Designing a minibinder against a Geoglobus acetivorans protein

The target is a protein from Geoglobus acetivorans with a putative pyridoxamine 5'-phosphate oxidase domain, and the sequence here may cover just one domain of it.

Target sequence: MEKDEILEMFNGDCSGRIFWVSTCGDLPHLAPVCFVKNMDGKVVVAYNFIVKTTRLVEETGKASIGFAERGKSGFYGYLVKGRAWMDYDGEYFREIRKFVEEKTGGKRSPRGALVIEPEEIYSLSPGNERKKLF

Starting minibinder, 93 residues: QKEKELELVRKASNVVVAKDNKGRIYKIFINPDGGYDFNADSNAPEYKAAAVRLLRKQGYKASEETVKTFVIPDEDSAYDDYDDYYDYYYGNN

Predicted starting complex, target first:
């Protein structure tokens, strides 16, 4: 599966897929998110309620995001790791805000965007060929 | 110093990002109605006056009355419904 095809799976409007964001604190931190978009090869997460996650991104510049689901043919998922930063008034913020507002009929408006640059991508599917893909 | 201080890290149209002398990050959101949401961990109440001073240095008309301090729990929550999250943490009548 091509990198772009995998990154297209990192699109969610909270009607199905839940993603998990990991950040580094004194202890590992893990938070669920569901407004997620692939934008220009980056994974962009709406900053609605992820206060600690976004603080840790500001402090460390790193995050991971992944999902794992049971499909028709068994378990599968992907993990993206990389540098991360917050966009509060730039293009990624404006795009994710538009997405969230459209999907929620204007009931939600994020305060920013968590942007993850994919530096490493892993398949989480069990099997002979699970490994770091990129 | 005997007074708490916040140093500007980054300024955007909707937020002022600041740090204390230990490098801990604080965020002050600029609301469209002219109010300000100072949300950080349990240290936020101790830094309210510092947030007002920093906002004034940045040209905002902030006061202790217009800066609302939110002590957000350390744990992030589920994101299925913003209204449910707001009601759970901030309450409503």
């Amino acid at each position: 599966m091509e990198k772009d095809e995998i990154l297209e799976m990192f699109n969610g409007d909270c009607s199905g897929r839940i993603f998990w964001v990991s950040t580094c604190g004194d202890l590992p931190h893990l938070a669920p998110v569901c407004f997620v978009k692939n934008m220009d090869g980056k994974v962009v997460v709406a900053y609605n309620f992820i206060v600690k996650t976004t603080r840790l991104v500001e402090e460390t510049g790193k995050a991971s995001i992944g999902f794992a689901e049971r499909g028709k043919s068994g378990f599968y998922g992907y993990l993206v790791k990389g540098r991360a930063w917050m966009d509060y008034d730039g293009e990624y913020f404006r795009e994710i805000r538009k997405f969230v507002e459209e999907k929620t009929g204007g009931k939600r408006s994020p305060r920013g965007a968590l942007v993850i640059e994919p530096e490493e991508i892993y398949s989480l599917s069990p099997g002979n060929e699970r490994k770091k893909l990129f | 110093q005997k007074e708490k201080e916040l140093e500007l890290v980054r300024k955007a149209s909707n937020v002022v990002v600041a740090k204390d002398n230990k490098g801990r990050i604080y965020k002050i959101f600029i609301n469209p109605d002219g109010g300000y949401d100072f949300n950080a961990d349990s240290n936020a109440p101790e830094y309210k006056a510092a947030a007002v001073r920093l906002l004034r240095k940045q040209g905002y008309k902030a006061s202790e009355e217009t800066v609302k301090t939110f002590v957000i729990p350390d744990e992030d929550s589920a994101y299925d419904d913003y209204d449910d999250y707001y009601d759970y943490y901030y309450g409503n009548n």

The site includes a target helix carrying Val51, Lys52, Arg55, Glu58 and Glu59, along with Tyr47 on a strand and Tyr88 on a loop. The binder meets it with several strands, a loop and its second helix. All structures and effects described here come from a predictive model, so real binding may differ. Each variant is built on the best design so far, called the template, and compared with it.

Variant 1 is K27Q+E75Y+D76E. Binder Lys27, on the third strand, hydrogen bonds to target Tyr47 and Thr54. In the binder's loop, Glu75 grazes target His29, while Asp76 hydrogen bonds to His29, Thr53 and the nearby target backbone. Predicted affinity rises, and this becomes the template. Gln27 keeps both hydrogen bonds and adds one to target Tyr88, Glu76 bonds to the backbone of target Ile50 and Val51, and Tyr75 makes no lasting contact. A neutral amide may sit more comfortably than lysine near target Arg55, but the three effects cannot be separated.

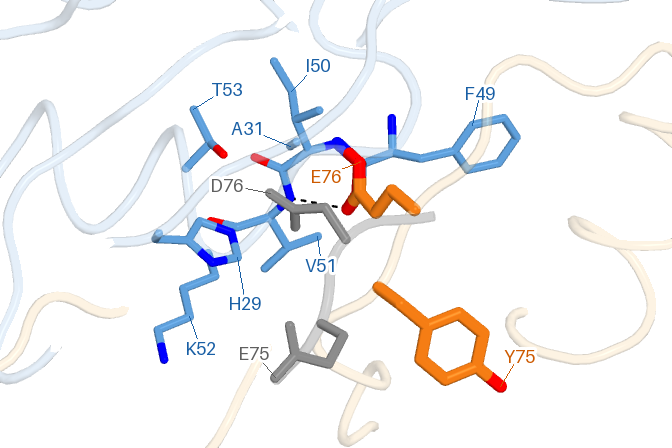
D76E and E75Y near target His29 and Ile50 to Thr53, with old side chains gray, new ones orange and target residues blue. Dashes in these pictures mark polar contacts in a single prediction; some don't hold up in repeat predictions, and the text doesn't count them.

Variant 2 is R10I+Y26H+E76F. Binder Arg10 forms a salt bridge with target Glu58, Tyr26 brushes target Arg55, and Glu76 holds the target backbone. This combination scores below the template. The binder shifts, placing Ile10 against target Tyr88 and Phe76 against target Pro32, with His26 making no stable contact. The new nonpolar contacts apparently fail to repay the lost polar ones.

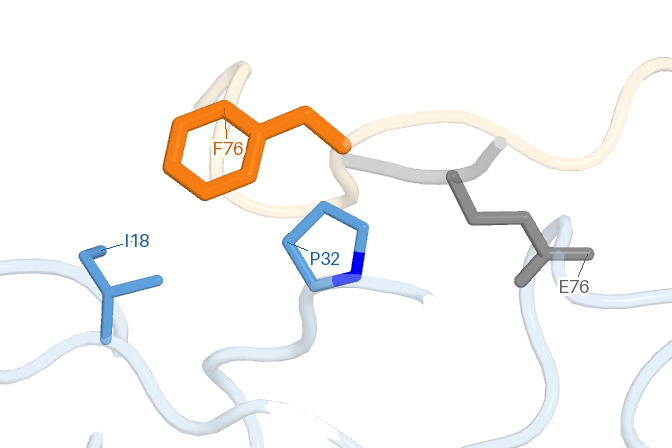
E76F near target Ile18 and Pro32, with the old binder overlaid on the new pose.

Variant 3 is I25L+N31D+E76L. Binder Ile25 lies against target Arg55, Glu58 and Glu59 and hydrogen bonds through its backbone. Binder Asn31 only skims target Arg111, and Glu76 bonds to the target backbone. Predicted affinity falls sharply, and the model cannot place the binder reliably. Leucine has no side-chain acceptor to stand in for Glu76 and favors strands less than isoleucine does, so either change could contribute.

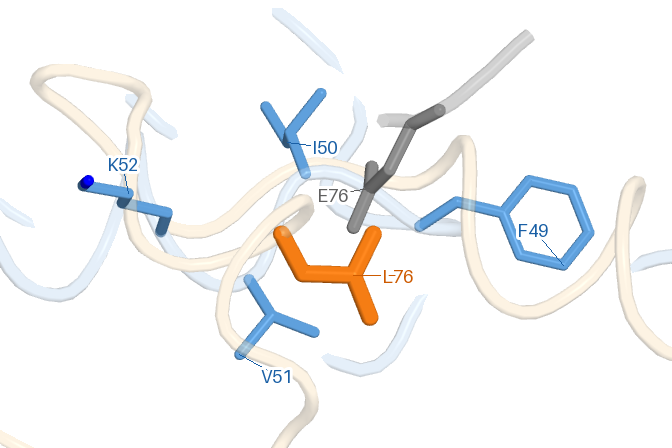
E76L beside target Phe49 to Lys52, overlaid on the template's pose.

Variant 4 is I25E+D74E+Y85A. Besides binder Ile25 against the target helix, it alters Asp74, salt bridged to target Lys52, and Tyr85, resting on target Phe49. It scores far below the template, with no dependable binding mode. Glu25 would bring negative charge close to target Glu58 and Glu59, and Ala85 gives up an aromatic contact, both plausible costs.

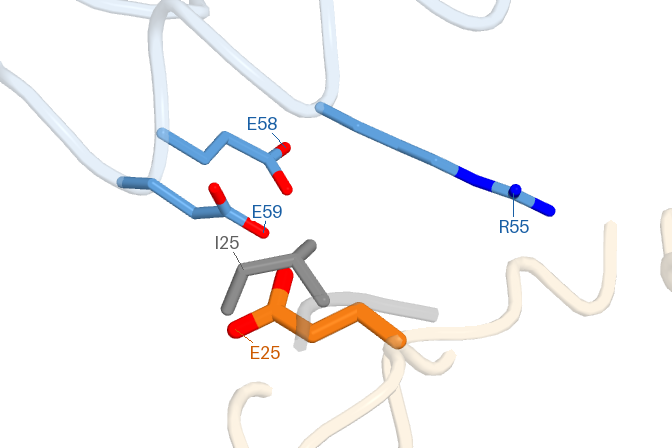
I25E with target Arg55, Glu58 and Glu59.

Variant 5 is V17E+I25S+E76R. Binder Val17, on the second strand, touches target Tyr88, Ile25 meets the helix, and Glu76 accepts backbone hydrogen bonds. Predicted affinity falls steeply, and the binder's position becomes uncertain. Two hydrophobic contacts turn polar, and arginine, a donor, probably cannot do the job of a carboxylate.

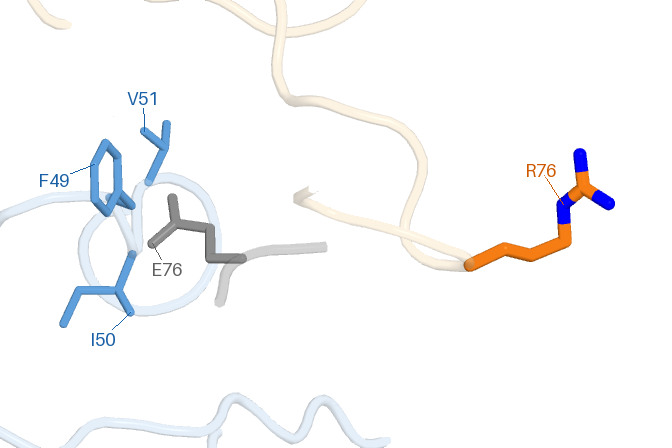
E76R near target Phe49, Ile50 and Val51, overlaid on the template's pose.

Variant 6 is N14E+N39E+I72L. Binder Asn14 hydrogen bonds to the backbone of target Tyr88 and Arg111, while Asn39 on the fourth strand and Ile72 in the loop both touch target Val51. The result scores well below the template, and no clear pose emerges. Glu14 cannot donate to backbone carbonyls as asparagine can, and Glu39 would set a charge beside a nonpolar valine, though neither is tested alone.

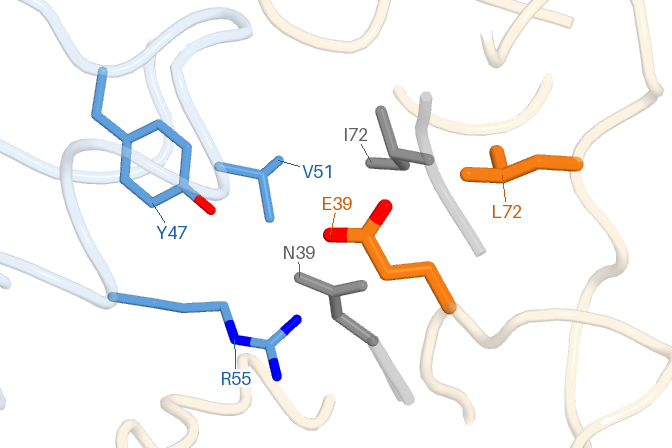
N39E and I72L around target Tyr47, Val51 and Arg55, overlaid on the template's pose.

Variant 7 is I25T+Y26W+Q27E. Along the binder's third strand, Ile25 leans on the target helix, Tyr26 grazes target Arg55, and Gln27 bonds to target Tyr47, Thr54 and Tyr88. There is a large fall in predicted affinity, with no trustworthy placement. Threonine offers less nonpolar surface than isoleucine, and glutamate keeps glutamine's shape while losing its donor group, which may upset the hydrogen bonds.

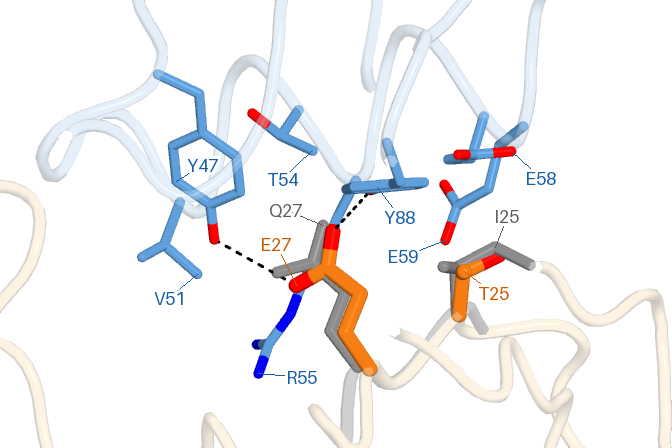
Q27E and I25T among target Tyr47, Thr54, Arg55, Glu58, Glu59 and Tyr88.

Variant 8 is N14V+Y26Q+I72W. It changes binder Asn14, bonded to the target backbone, Tyr26, just within reach of target Arg55, and Ile72, against target Val51. It scores far below the template and leaves the docking unresolved. Valine's side chain cannot hydrogen bond, and tryptophan may be too bulky for the space beside Val51.

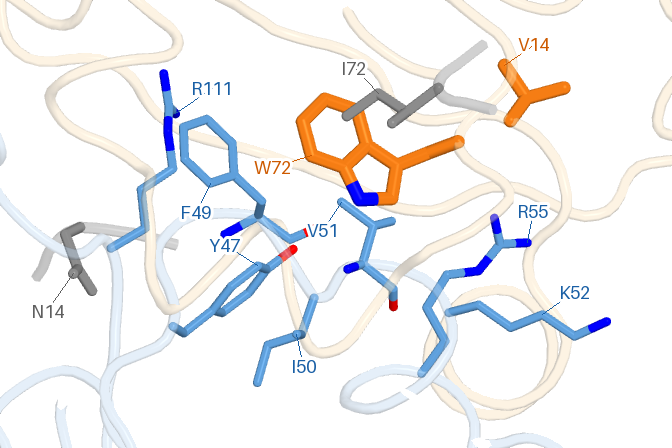
I72W and N14V with target Tyr47, Val51, Lys52, Arg55 and Arg111, overlaid on the template's pose.

Variant 9 is Q27M alone. Binder Gln27 hydrogen bonds to the hydroxyl-bearing target residues Tyr47, Thr54 and Tyr88. Predicted affinity falls a long way, and the model finds no convincing pose. Methionine is about as long as glutamine but bonds poorly to hydroxyls, which suggests that polarity matters here.

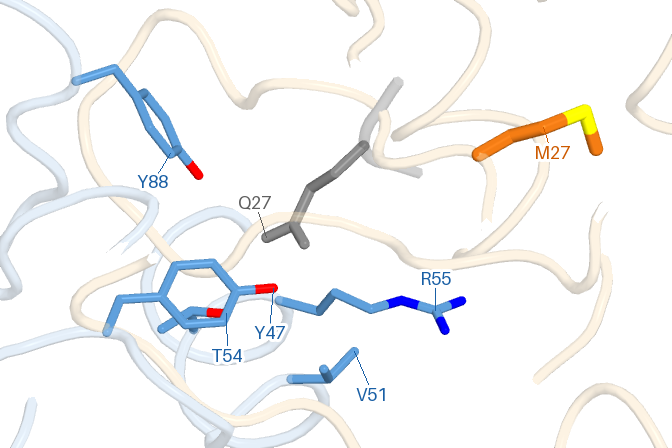
Q27M near target Tyr47, Thr54 and Tyr88, overlaid on the template's pose.

Variant 10 is N39F+A49K. Binder Asn39 touches target Val51, whereas Ala49, in the binder's first helix, has no regular partner on the target. Predicted affinity rises greatly, and both replacements enter the template. The pose shifts, and Phe39 lies against target Val51 and Arg111. Binder Glu76 gains a hydrogen bond to target His29, while binder Asp37 loses its salt bridge to Arg111. A ring suits both a valine and the flat face of an arginine, but Lys49, though it makes no stable contact, may also contribute.

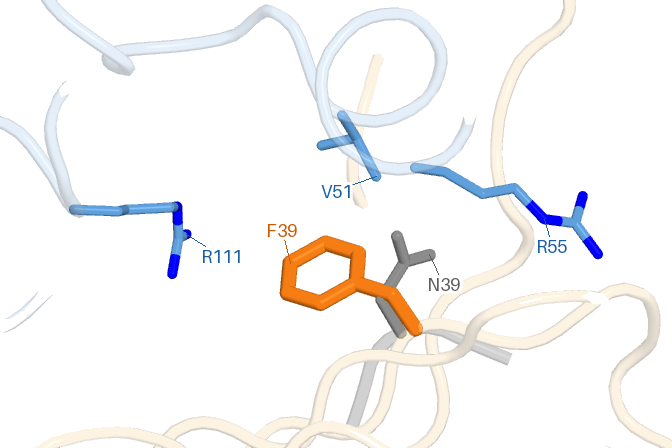
N39F with target Val51, Arg55 and Arg111.

Variant 11 is Y26R. Binder Tyr26 has only a glancing contact with target Arg55. The variant scores far below the template. Arg26 puts a positive charge close to that arginine, and neighboring binder Arg24 stops resting against it. Repulsion is the likely cause, despite some contacts gained elsewhere.

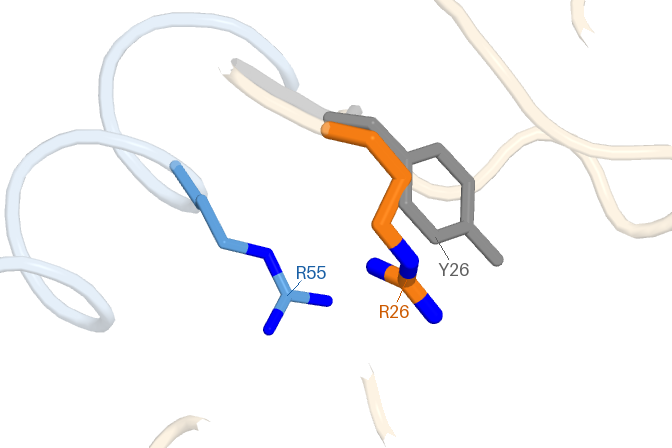
Y26R beside target Arg55.

Variant 12 is K4I. Binder Lys4, in a loop near the amino terminus, makes no lasting contact with the target. Predicted affinity rises, so Ile4 is carried forward. It has no stable partner either. Elsewhere, binder Ala12 gains contact with target Tyr88 and Gln27 loses its hydrogen bond to that tyrosine. These changes do not clearly explain the gain.

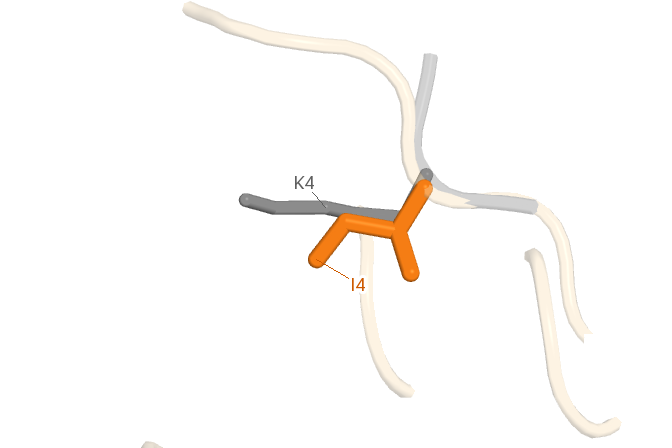
K4I, with no target residue near enough to draw.

Variant 13 is I72V+Y75F. Binder Ile72 now touches target Val51, Lys52 and Arg55, and Tyr75 skims target His29. Predicted affinity falls sharply. Val72 and Phe75 keep the same partners, and binder Gln27 even recovers its bond to target Tyr88. The contacts leave this loss unexplained.

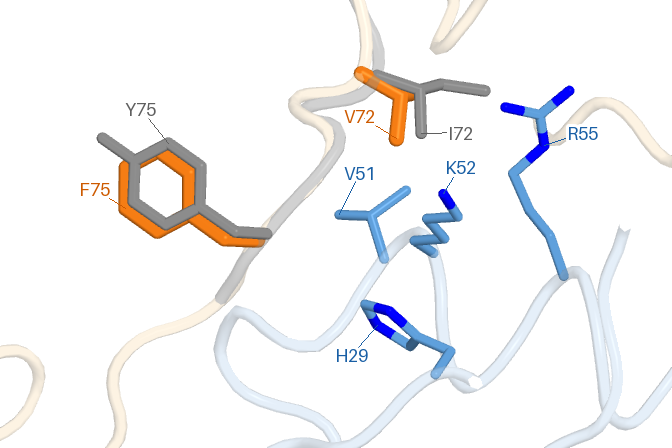
I72V and Y75F near target His29, Val51, Lys52 and Arg55.

Variant 14 is Q27F. Binder Gln27 hydrogen bonds to target Tyr47 and Thr54. The variant scores below the template. In a shifted pose, Phe27 lies against target Val51, Thr54, Arg55 and Glu58, and binder Asp84 loses a salt bridge to target Arg108. As with methionine, a nonpolar side chain seems an inadequate substitute for those hydrogen bonds.

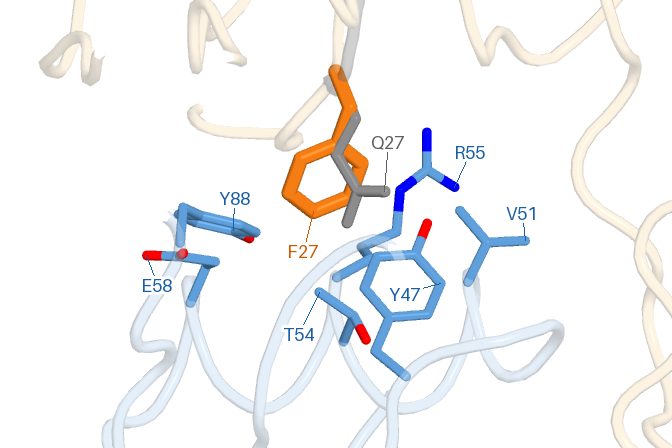
Q27F among target Tyr47, Val51, Thr54, Arg55 and Glu58.

Variant 15 is F39L+D41R+Y88W. Binder Phe39 touches target Val51 and Arg111, Asp41 forms a salt bridge with target Arg55, and the binder's own Tyr88 has no steady partner. Predicted affinity falls heavily. The binder moves, and Trp88 reaches target Phe35 and Thr104. Leu39 loses Arg111, and Arg41 pairs with target Glu59 but sits close to the like-charged Arg55. The smaller side chain at 39 and the charge reversal could both be costly.

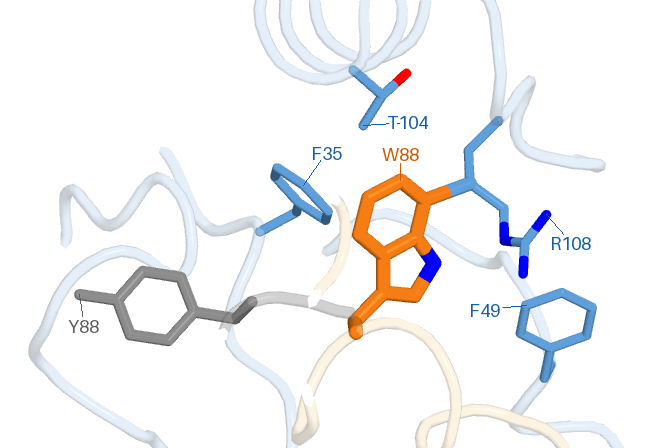
Y88W near target Phe35, Phe49, Thr104 and Arg108, with the old binder overlaid on the new pose.

Variant 16 is A78F. Binder Ala78, in the second helix, touches target Pro32. Predicted affinity is essentially unchanged, and the template keeps alanine. Phe78 spreads across target Ile18, Pro32, Val33 and Cys34, so there appears to be room for a ring, but the added contact brings no clear benefit.

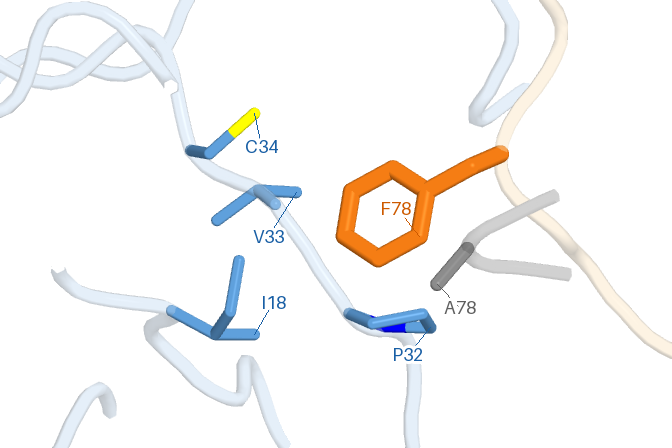
A78F against target Ile18, Pro32, Val33 and Cys34.

Variant 17 is R24M+F39L. Binder Arg24 forms a salt bridge with target Glu59 while lying near target Arg55, and Phe39 spans target Val51 and Arg111. The pair scores far below the template. Met24 removes the like-charge pairing but also the salt bridge, and Leu39 again loses Arg111. Either loss might be responsible.

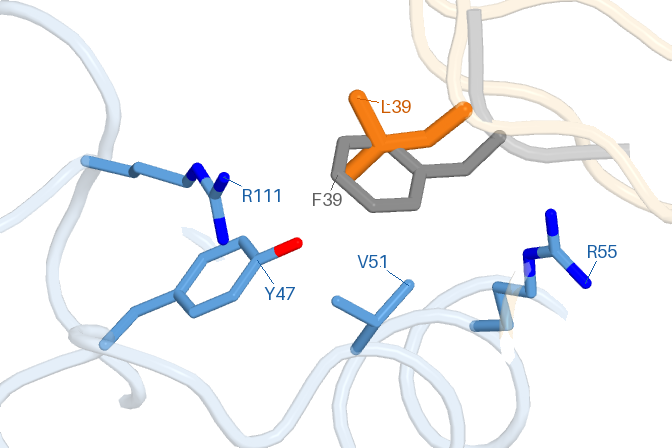
F39L with target Tyr47, Val51, Arg55 and Arg111.

Variant 18 is V15I. Binder Val15, on the second strand, rests on target Tyr88. It scores about level with the template, which retains valine. Ile15 touches the same ring, while binder Phe29 loses contact with it. Either branched hydrophobic residue seems adequate.

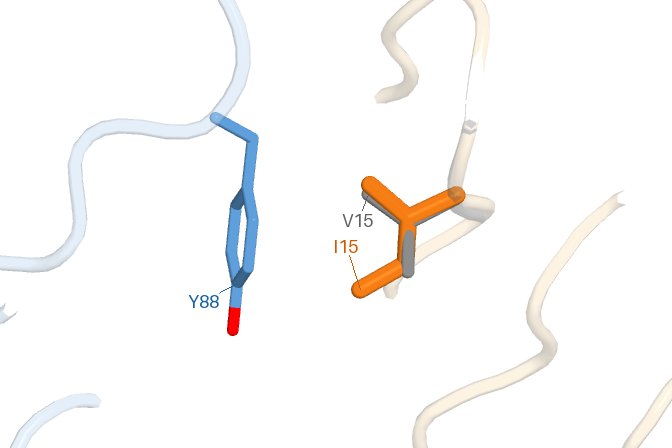
V15I against target Tyr88.

Variant 19 is F39L by itself, changing the binder ring that contacts target Val51 and Arg111. The fall in predicted affinity is large. Leu39 touches only Val51, and binder Ile72 loses target Lys52 and Arg55. Hydrophobicity alone is evidently insufficient, and the ring's reach or flatness probably matters. This replacement could by itself account for variants 15 and 17.

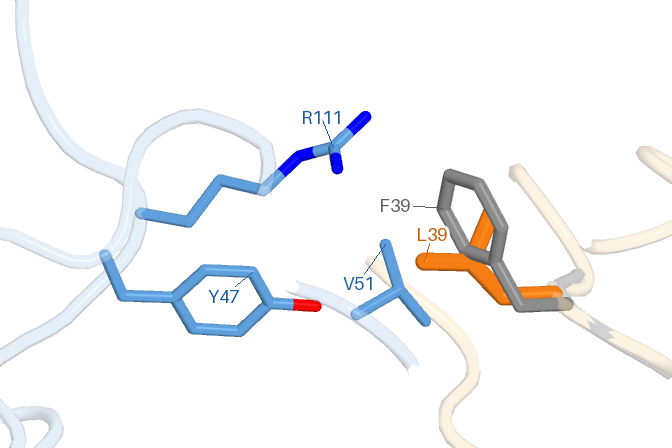
F39L near target Tyr47, Val51 and Arg111.

The best design is variant 12, carrying K4I+K27Q+N39F+A49K+E75Y+D76E. It scores far above the starting design, and its interface is predicted with confidence.

Final sequence: QKEIELELVRKASNVVVAKDNKGRIYQIFINPDGGYDFFADSNAPEYKKAAVRLLRKQGYKASEETVKTFVIPDYESAYDDYDDYYDYYYGNN

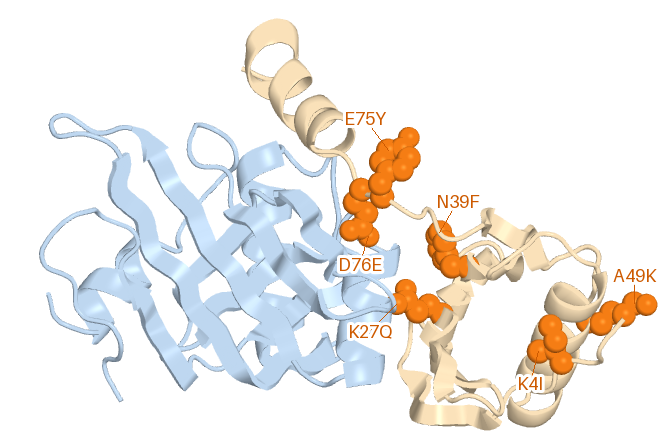
The final complex, with the target pale blue, the binder pale orange and side chains that differ from the start as orange spheres.

For this target, the predictions favor an aromatic ring at binder position 39, between target Val51 and Arg111, and a polar side chain such as glutamine at 27, bonding to target Tyr47 and Thr54. They disfavor leucine at 39, methionine or phenylalanine at 27, and arginine at 26 beside target Arg55. Binder Ile4 is preferred to lysine for reasons that remain unclear.

With less certainty, because these positions change only in combination, the predictions favor keeping a carboxylate at binder position 76 for target His29, Thr53 and the adjoining backbone, isoleucines at 25 and 72 against the target helix, and asparagine at 14. The same caution applies to the salt bridges from binder Arg10, Arg24, Asp41 and Asp74 to target Glu58, Glu59, Arg55 and Lys52, respectively. Small hydrophobic residues cover target Tyr88 and Pro32, and enlarging those at binder positions 15 and 78 offers no predicted advantage.